Fitting a minibinder to a DUF6879 domain-containing protein

How can a small helical binder cover a surface that is partly greasy and partly charged? This site, on a DUF6879 domain-containing protein from Micromonosporaceae, mixes proline and aromatic rings, which favor nonpolar company, with acidic and basic side chains that are costly to bury unpaired. All structures and binding effects here are computed rather than measured.

Target sequence: MRRTLTDGDFGTEFWQQLATYQHTAWRWENQAVYEITAEQASVDAFLAGHPSDPMEDPYLAPWMRQVAEQTAAGKVIGRVRVLEEPPTDYQRWERWLDTWNTAAGEHIEYLTRTQARQLAEHSPFGKADWWLFDNARVMIMNFDANGRRIQVELTDEPEDVAAAIEFQRCAATATTGSKAAGEDSAHAAR

Starting binder: MTKEEQIKELEKLIKQIKKTAKKMNRIVLKSDSGDVKRNLDYAAHQGYVIIGSMERAIEILKA

In silico complex, binder last:
């Protein structure tokens, strides 16, 4: 079954999926910017040269504590972020924030748009971002050109899940190739 | 109540929800109970769900 989530883009059901997976969660992250009002204060402070502490942020800190608890319990959560060349201001903020996400135990890999080109063209959900949970269901996030989330769907259709699993395998290969060919630093400010 | 007044009241309520989320985060930072932390972190996420709906209502009023 494939359906649109109730409660909007970041509603109760959206957060329940991220809180209740049993073993694995993996995200394909494909937008240059995200227009998320709850993040804007942190983004603005960072760009002004006065970054705030993410662990005091009422939106960011709950996520990081949840990830830390999940990974301490043996769950695996990760993502691939596709970075523009040069990274957007939002992506510069994300790279800074990823210090805390990685410390919480999230496995974060990066591909530049150039490195990701062929892979992104074969995403089973077009330009959308998505989470694959437990190799069993996919939460698909559709965005407009300005990074505003416009729809969230959930699917457990076997063909959707199989395509997501195969794409994750291909993405893992692409990030391994990128790491072997270039700098091994997560601070690829290149 | 005019559209402008409705918008101003919604903006006020949004600020109150954000302030409440900040207070909950401070409680989490001082708590020794994992159950308290998990419930307050979930509540903070739910607060931002409520804010999203209020922001949509403001968009409709401004249309």
């Amino acid at each position: 079954m494939r359906r649109t989530l109730t409660d909007g883009d970041f509603g109760t059901e959206f957060w329940q999926q991220l809180a209740t997976y049993q073993h694995t969660a993996w995200r394909w992250e494909n937008q240059a910017v995200y227009e998320i009002t709850a993040e804007q204060a942190s983004v603005d402070a960072f760009l002004a040269g006065h970054p705030s502490d993410p662990m005091e942020d009422p939106y960011l800190a709950p996520w990081m504590r949840q990830v830390a608890e999940q990974t301490a319990a043996g769950k695996v959560i990760g993502r691939v972020r596709v970075l523009e060349e040069p990274p957007t201001d939002y992506q510069r903020w994300e790279r800074w924030l990823d210090t805390w996400n990685t410390a919480a135990g999230e496995h974060i890999e990066y591909l530049t748009r150039t490195q990701a080109r062929q892979l992104a063209e074969h995403s089973p959900f077009g330009k959308a971002d998505w989470w694959l949970f437990d190799n069993a269901r996919v939460m698909i996030m559709n965005f407009d050109a300005n990074g505003r989330r416009i729809q969230v769907e959930l699917t457990d259709e076997p063909e959707d899940v199989a395509a997501a699993i195969e794409f994750q395998r291909c993405a893992a290969t692409a990030t391994t190739g990128s790491k072997a060919a270039g700098e091994d630093s997560a601070h690829a400010a290149r | 109540m005019t559209k402008e007044e409705q918008i101003k009241e919604l903006e006020k309520l949004i600020k109150q929800i954000k302030k409440t989320a900040k207070k909950m985060n401070r409680i989490v930072l001082k708590s020794d109970s994992g159950d308290v932390k998990r419930n307050l972190d979930y509540a903070a996420h739910q607060g931002y769900v409520i804010i999203g709906s209020m922001e949509r209502a403001i968009e409709i009023l401004k249309a």

The starting binder has no reliably modelled position on the target. Each mutant makes substitutions in the best design so far and is compared with it.

Do lysine 22 to glutamine, arginine 38 to glycine and tyrosine 48 to phenylalanine together reduce the binder's hold? Yes, the predicted hold is reduced. Lysine 22 lies in the first helix and the others in the second. Neither design docks convincingly, so contacts cannot explain the loss or single out a substitution.

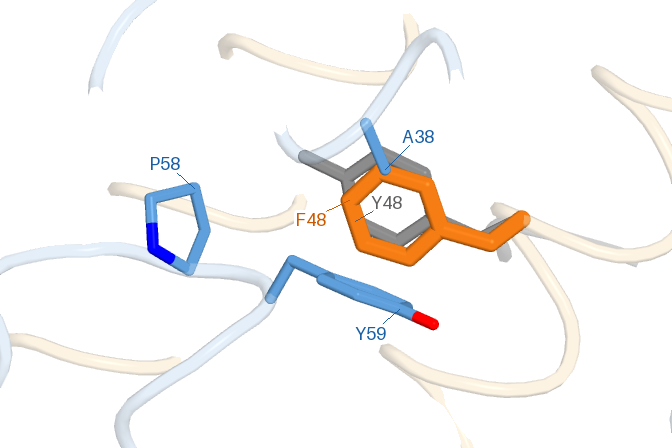
Tyrosine 48 to phenylalanine near target Ala38, Pro58 and Tyr59, with the old side chain gray, the new one orange and target residues blue. The close-ups each come from a single predicted structure, whose polar contacts are dashed; some don't hold up in repeat predictions, and the text doesn't count them.

How would you describe the impact of glutamate 59 to serine? Negative, the prediction suggests. A negative charge disappears from the end of the second helix, but with placement still uncertain, no lost contact can be named.

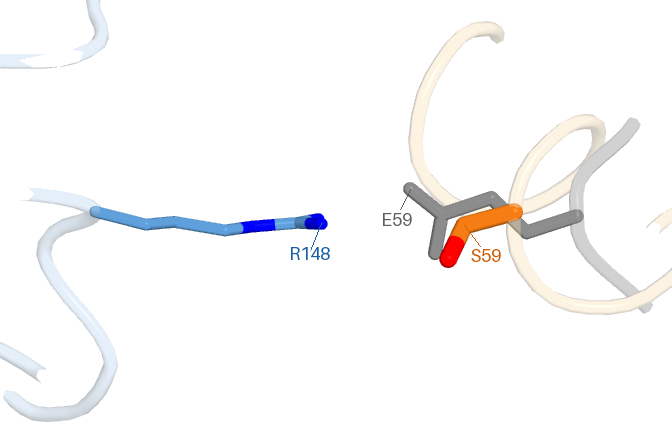
Glutamate 59 to serine, with target Arg148.

Does alanine 44 to methionine, in the second helix, impair binding? No, it greatly improves predicted binding. The binder now takes a definite position, with its Met44 against target Pro58 and Pro62. A long, flexible, nonpolar side chain can probably mold to these rings where alanine falls short. This becomes the best design so far.

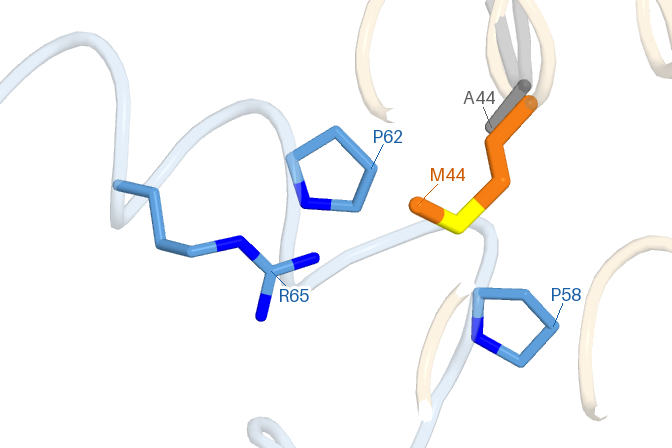
Alanine 44 to methionine, with target Pro58, Pro62 and Arg65.

Would valine 49 to alanine bind better or worse? Worse, as modelled. The binder's Val49, in the second helix, rests on target Gly11, whereas alanine makes no lasting contact. Glycine has no side chain, so the binder probably has to supply the bulk that closes the gap.

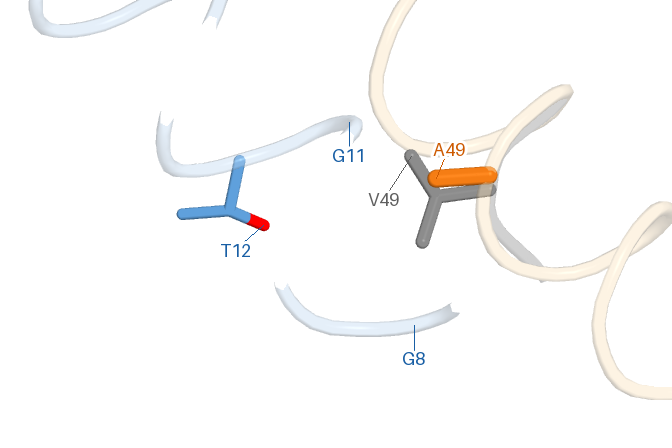
Valine 49 to alanine, with target Gly8, Gly11 and Thr12.

In what direction would valine 49 to histidine move binding? Sharply downward, by prediction. Histidine still touches target Gly11, and binder Lys22 gains contact with target Pro58. However, binder His45 stops packing against Gly11, and binder Gln46 loses its hydrogen bond to target Thr12. The larger, polar ring may displace its neighbors, suggesting that this spot suits something of valine's size.

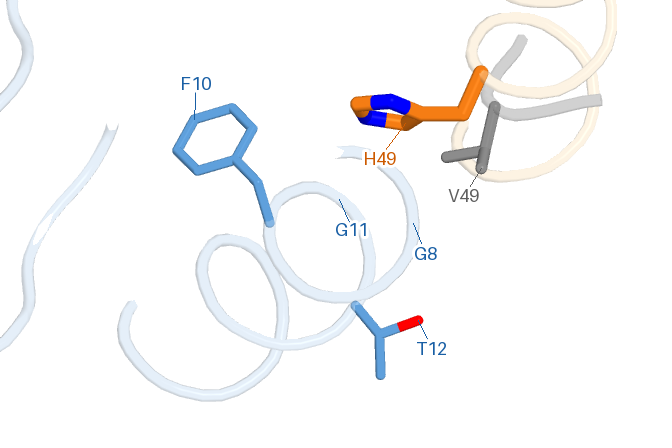
Valine 49 to histidine, with target Gly8, Phe10, Gly11 and Thr12.

Do valine 28 to isoleucine, aspartate 41 to proline and tyrosine 42 to arginine loosen the hold? Yes, the predicted hold is much weaker, and the placement becomes uncertain. Previously, binder Val28 leaned on target Arg65, Asp41 formed a salt bridge with that arginine while touching target Trp15 and Pro62, and Tyr42 lay against Trp15. Proline removes the charge and tends to disrupt helices, but the blame cannot be divided.

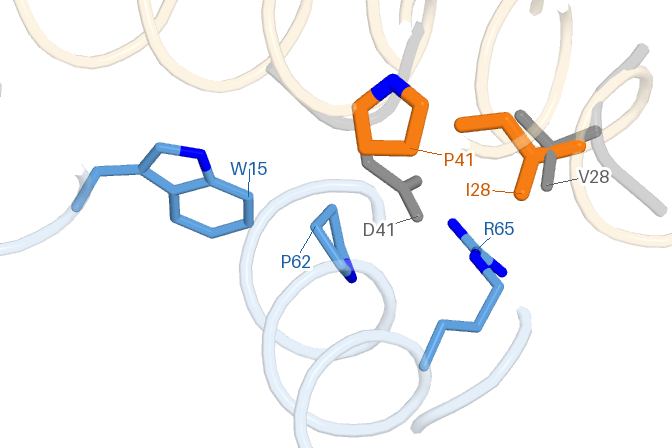
Aspartate 41 to proline and valine 28 to isoleucine, overlaid on the earlier pose, with target Trp15, Pro62 and Arg65.

What is the impact of histidine 45 to glutamine? Negligible, according to the prediction. The binder's His45 hydrogen-bonds to the backbone of target Gly11 and packs against Gly11 and Trp15. Glutamine lies against target Pro62 instead, and binder Tyr42 leaves Trp15. The new contact may offset the losses. Histidine stays.

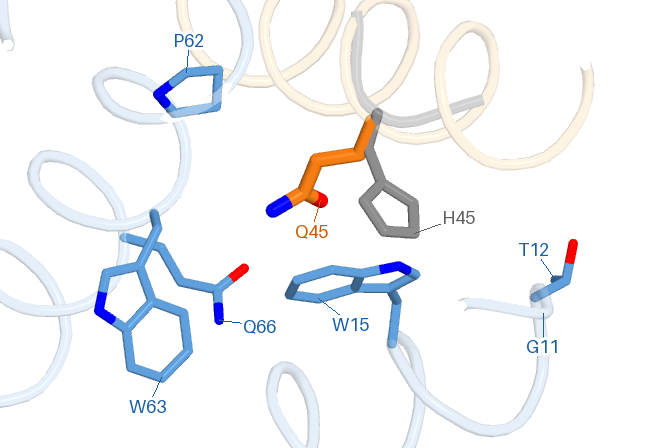
Histidine 45 to glutamine, with target Gly11, Trp15 and Pro62 among the residues drawn.

Do valine 28 to glutamine, tyrosine 42 to isoleucine and histidine 45 to leucine impair binding? Yes, predicted binding is severely impaired, and the mutant has no dependable placement. The binder gives up both rings that met target Trp15, the histidine's hydrogen bond, and the valine beside target Arg65. Any of these could matter.

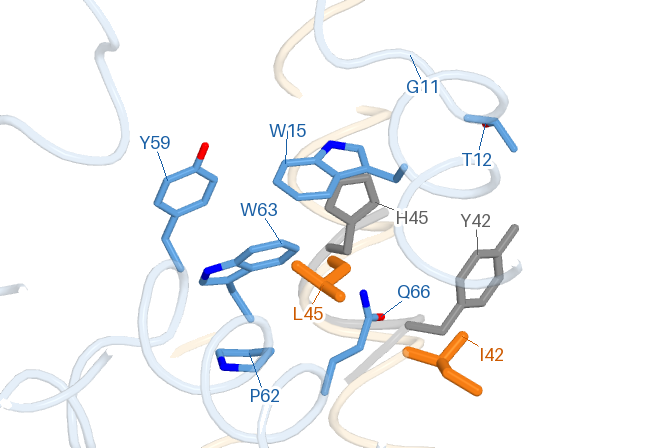
Histidine 45 to leucine and tyrosine 42 to isoleucine, with target Gly11, Trp15 and Pro62 among the residues drawn.

Would a mutant combining histidine 45 to methionine, tyrosine 48 to phenylalanine and valine 49 to alanine bind better or worse? Much worse, as computed. Binder Met45 meets target Pro62 and Gln66 instead of Gly11 and Trp15, Ala49 only grazes target Phe10 and Gly11, and Tyr42 leaves Trp15. Phe48 keeps the tyrosine's contacts with target Ala38, Pro58 and Tyr59. The trouble therefore probably lies around Gly11 and Trp15, consistent with the cost of Ala49 alone.

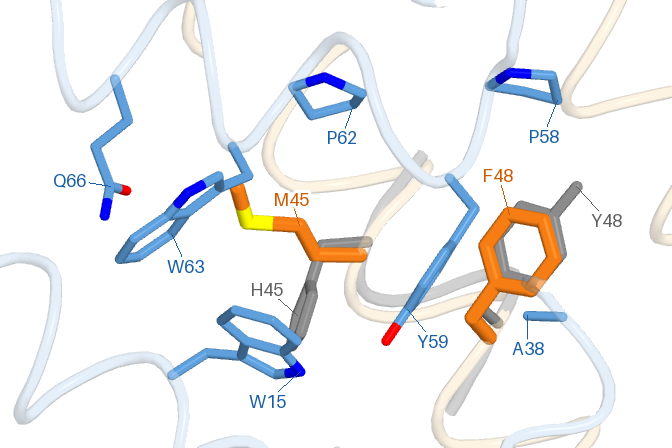
Tyrosine 48 to phenylalanine and histidine 45 to methionine, with target Trp15, Ala38, Pro58, Tyr59 and Pro62 among the residues drawn.

Which way would methionine 44 to glutamate, glutamate 55 to glutamine and glutamate 59 to leucine move binding? Steeply downward in the prediction, leaving no reliable placement. Before, binder Met44 covered the target's prolines, Glu55 touched target Thr37, and Glu59 formed a salt bridge with target Arg148. Putting a charge against the prolines and removing that bridge both look costly, though their effects are not separated here.

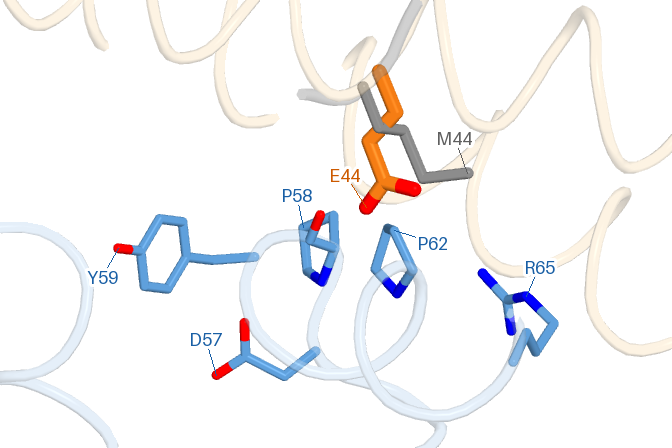
Methionine 44 to glutamate, overlaid on the earlier pose, with target Asp57, Pro58, Tyr59, Pro62 and Arg65.

Does asparagine 25 to glutamine, in the first helix, reduce the hold? Yes, the predicted hold is greatly reduced. Like asparagine, glutamine hydrogen-bonds to target Arg65 and the backbone of target Met55. It also touches target Glu56, while binder Lys22 reaches target Pro58. These contacts do not explain the loss; perhaps the longer side chain fits only with strain.

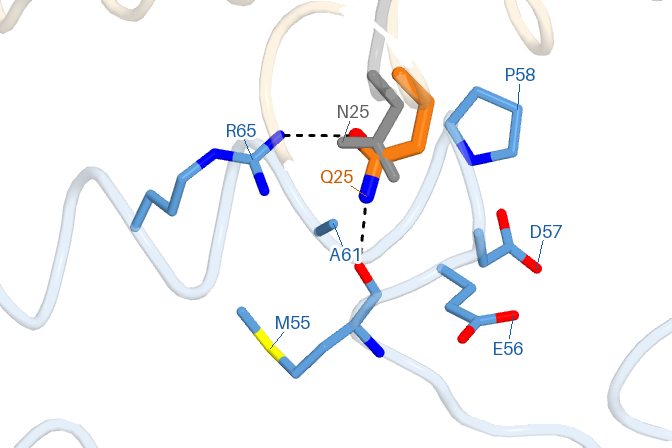
Asparagine 25 to glutamine, with target Met55, Glu56, Pro58 and Arg65 among the residues drawn.

How would you describe the effect of glycine 52 to glutamate? Positive, the prediction suggests. The binder's glycine makes no lasting contact, whereas glutamate forms a salt bridge with Arg149 on a target loop. Charge pairing probably explains the gain, and replacing glycine may also steady the second helix. The substitution is carried forward.

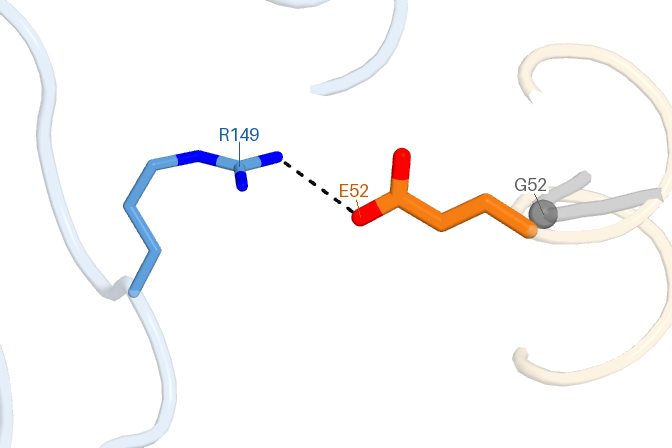
Glycine 52 to glutamate, with target Arg149.

Does histidine 45 to methionine, by itself, impair binding? Yes, predicted binding is impaired. Methionine packs against target Trp15 and Pro62 but cannot keep the hydrogen bond to Gly11. Binder Tyr42 leaves Trp15 and Gln46 loses its bond to target Thr12, although Asn25 gains one to the backbone of target Glu56. Since glutamine is tolerated, this position may prefer a polar side chain.

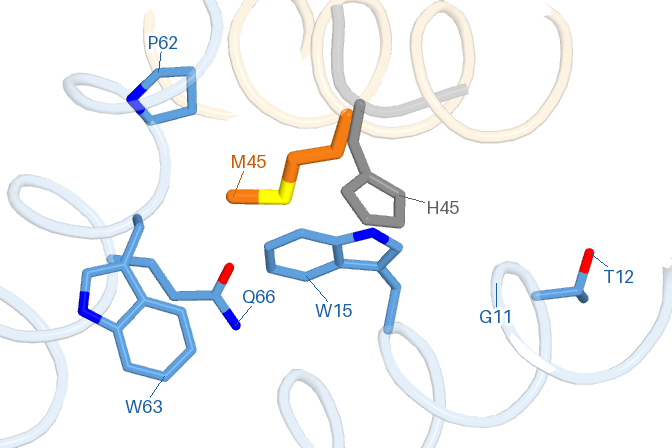
Histidine 45 to methionine, with target Gly11, Thr12, Trp15 and Pro62 among the residues drawn.

Would leucine 13 to glutamine, aspartate 35 to asparagine and tyrosine 48 to phenylalanine together bind better or worse? Better, as modelled, and all three are kept. Binder positions 13 and 35 make no lasting target contact before or after, and Phe48 sits against target Ala38, Pro58 and Tyr59, as tyrosine did. Binder Lys37 newly leans on target Arg65. The contacts offer little explanation, and no single substitution can take the credit.

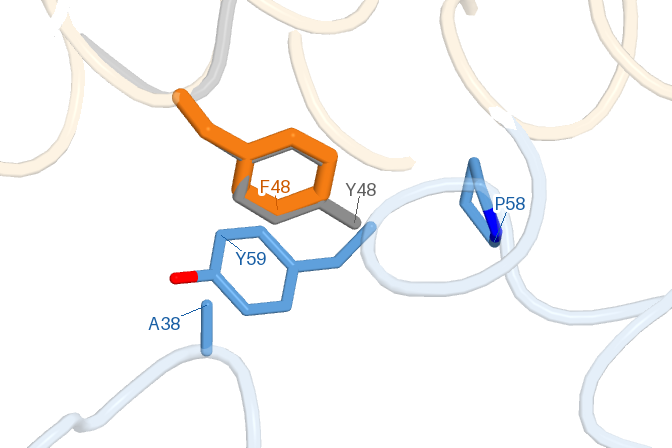
Tyrosine 48 to phenylalanine, with target Ala38, Pro58 and Tyr59.

In what direction would alanine 21 to leucine, valine 28 to isoleucine and glutamate 52 to leucine move binding? Far downward, by prediction, and the placement becomes uncertain. Binder Ala21 and Val28 previously fitted against target Pro58 and Arg65, where larger side chains may crowd the first helix. Leucine 52 also cannot form the salt bridge to target Arg149. Their separate costs are unknown.

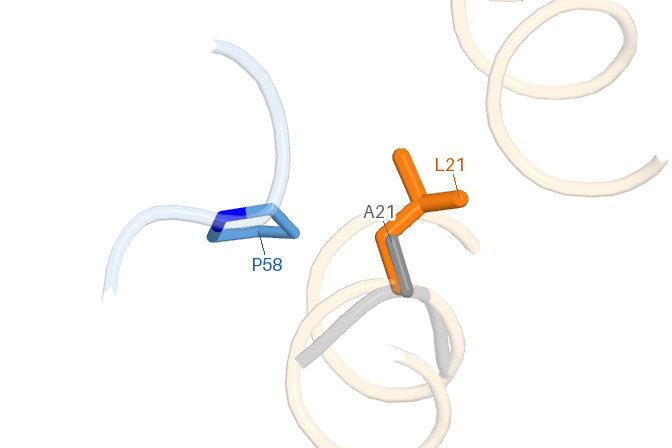
Alanine 21 to leucine, overlaid on the earlier pose, with target Pro58.

The best design overall carries Gln13, Asn35, Met44, Phe48 and Glu52. It has a confidently modelled interface and is predicted to bind far better than the start.

Final binder: MTKEEQIKELEKQIKQIKKTAKKMNRIVLKSDSGNVKRNLDYAMHQGFVIIESMERAIEILKA

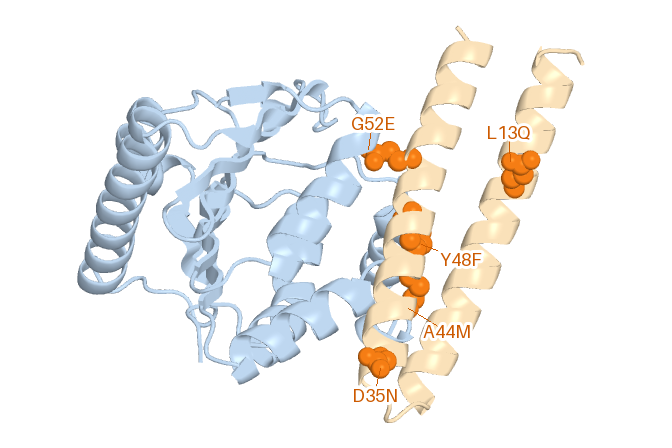
The final complex, with the target pale blue, the binder pale orange and side chains that differ from the start as orange spheres.

What does this target want from a binder? The predictions favor a nonpolar center: methionine at binder position 44 against target Pro58 and Pro62, an aromatic ring at 48 beside target Tyr59, and valine at 49 over target Gly11. Near target Trp15, they favor histidine or glutamine at 45, with Tyr42 retained.

Around that center, they favor acidic binder residues facing target arginines: Glu52 with Arg149 and, on less direct evidence, Glu59 with Arg148 and Asp41 with Arg65. The short binder Asn25 is preferred beside target Met55 and Arg65. In the final model, binder Lys37 and Arg38 also pair with target Glu69, and binder Arg56 with target Asp7, despite lying near the like-charged Arg148.

The predictions argue against shrinking or enlarging binder Val49, lengthening Asn25, or placing methionine at 45. Charge at 44, proline at 41 and extra bulk at 21 or 28 also look risky, though these appear only in combined mutants.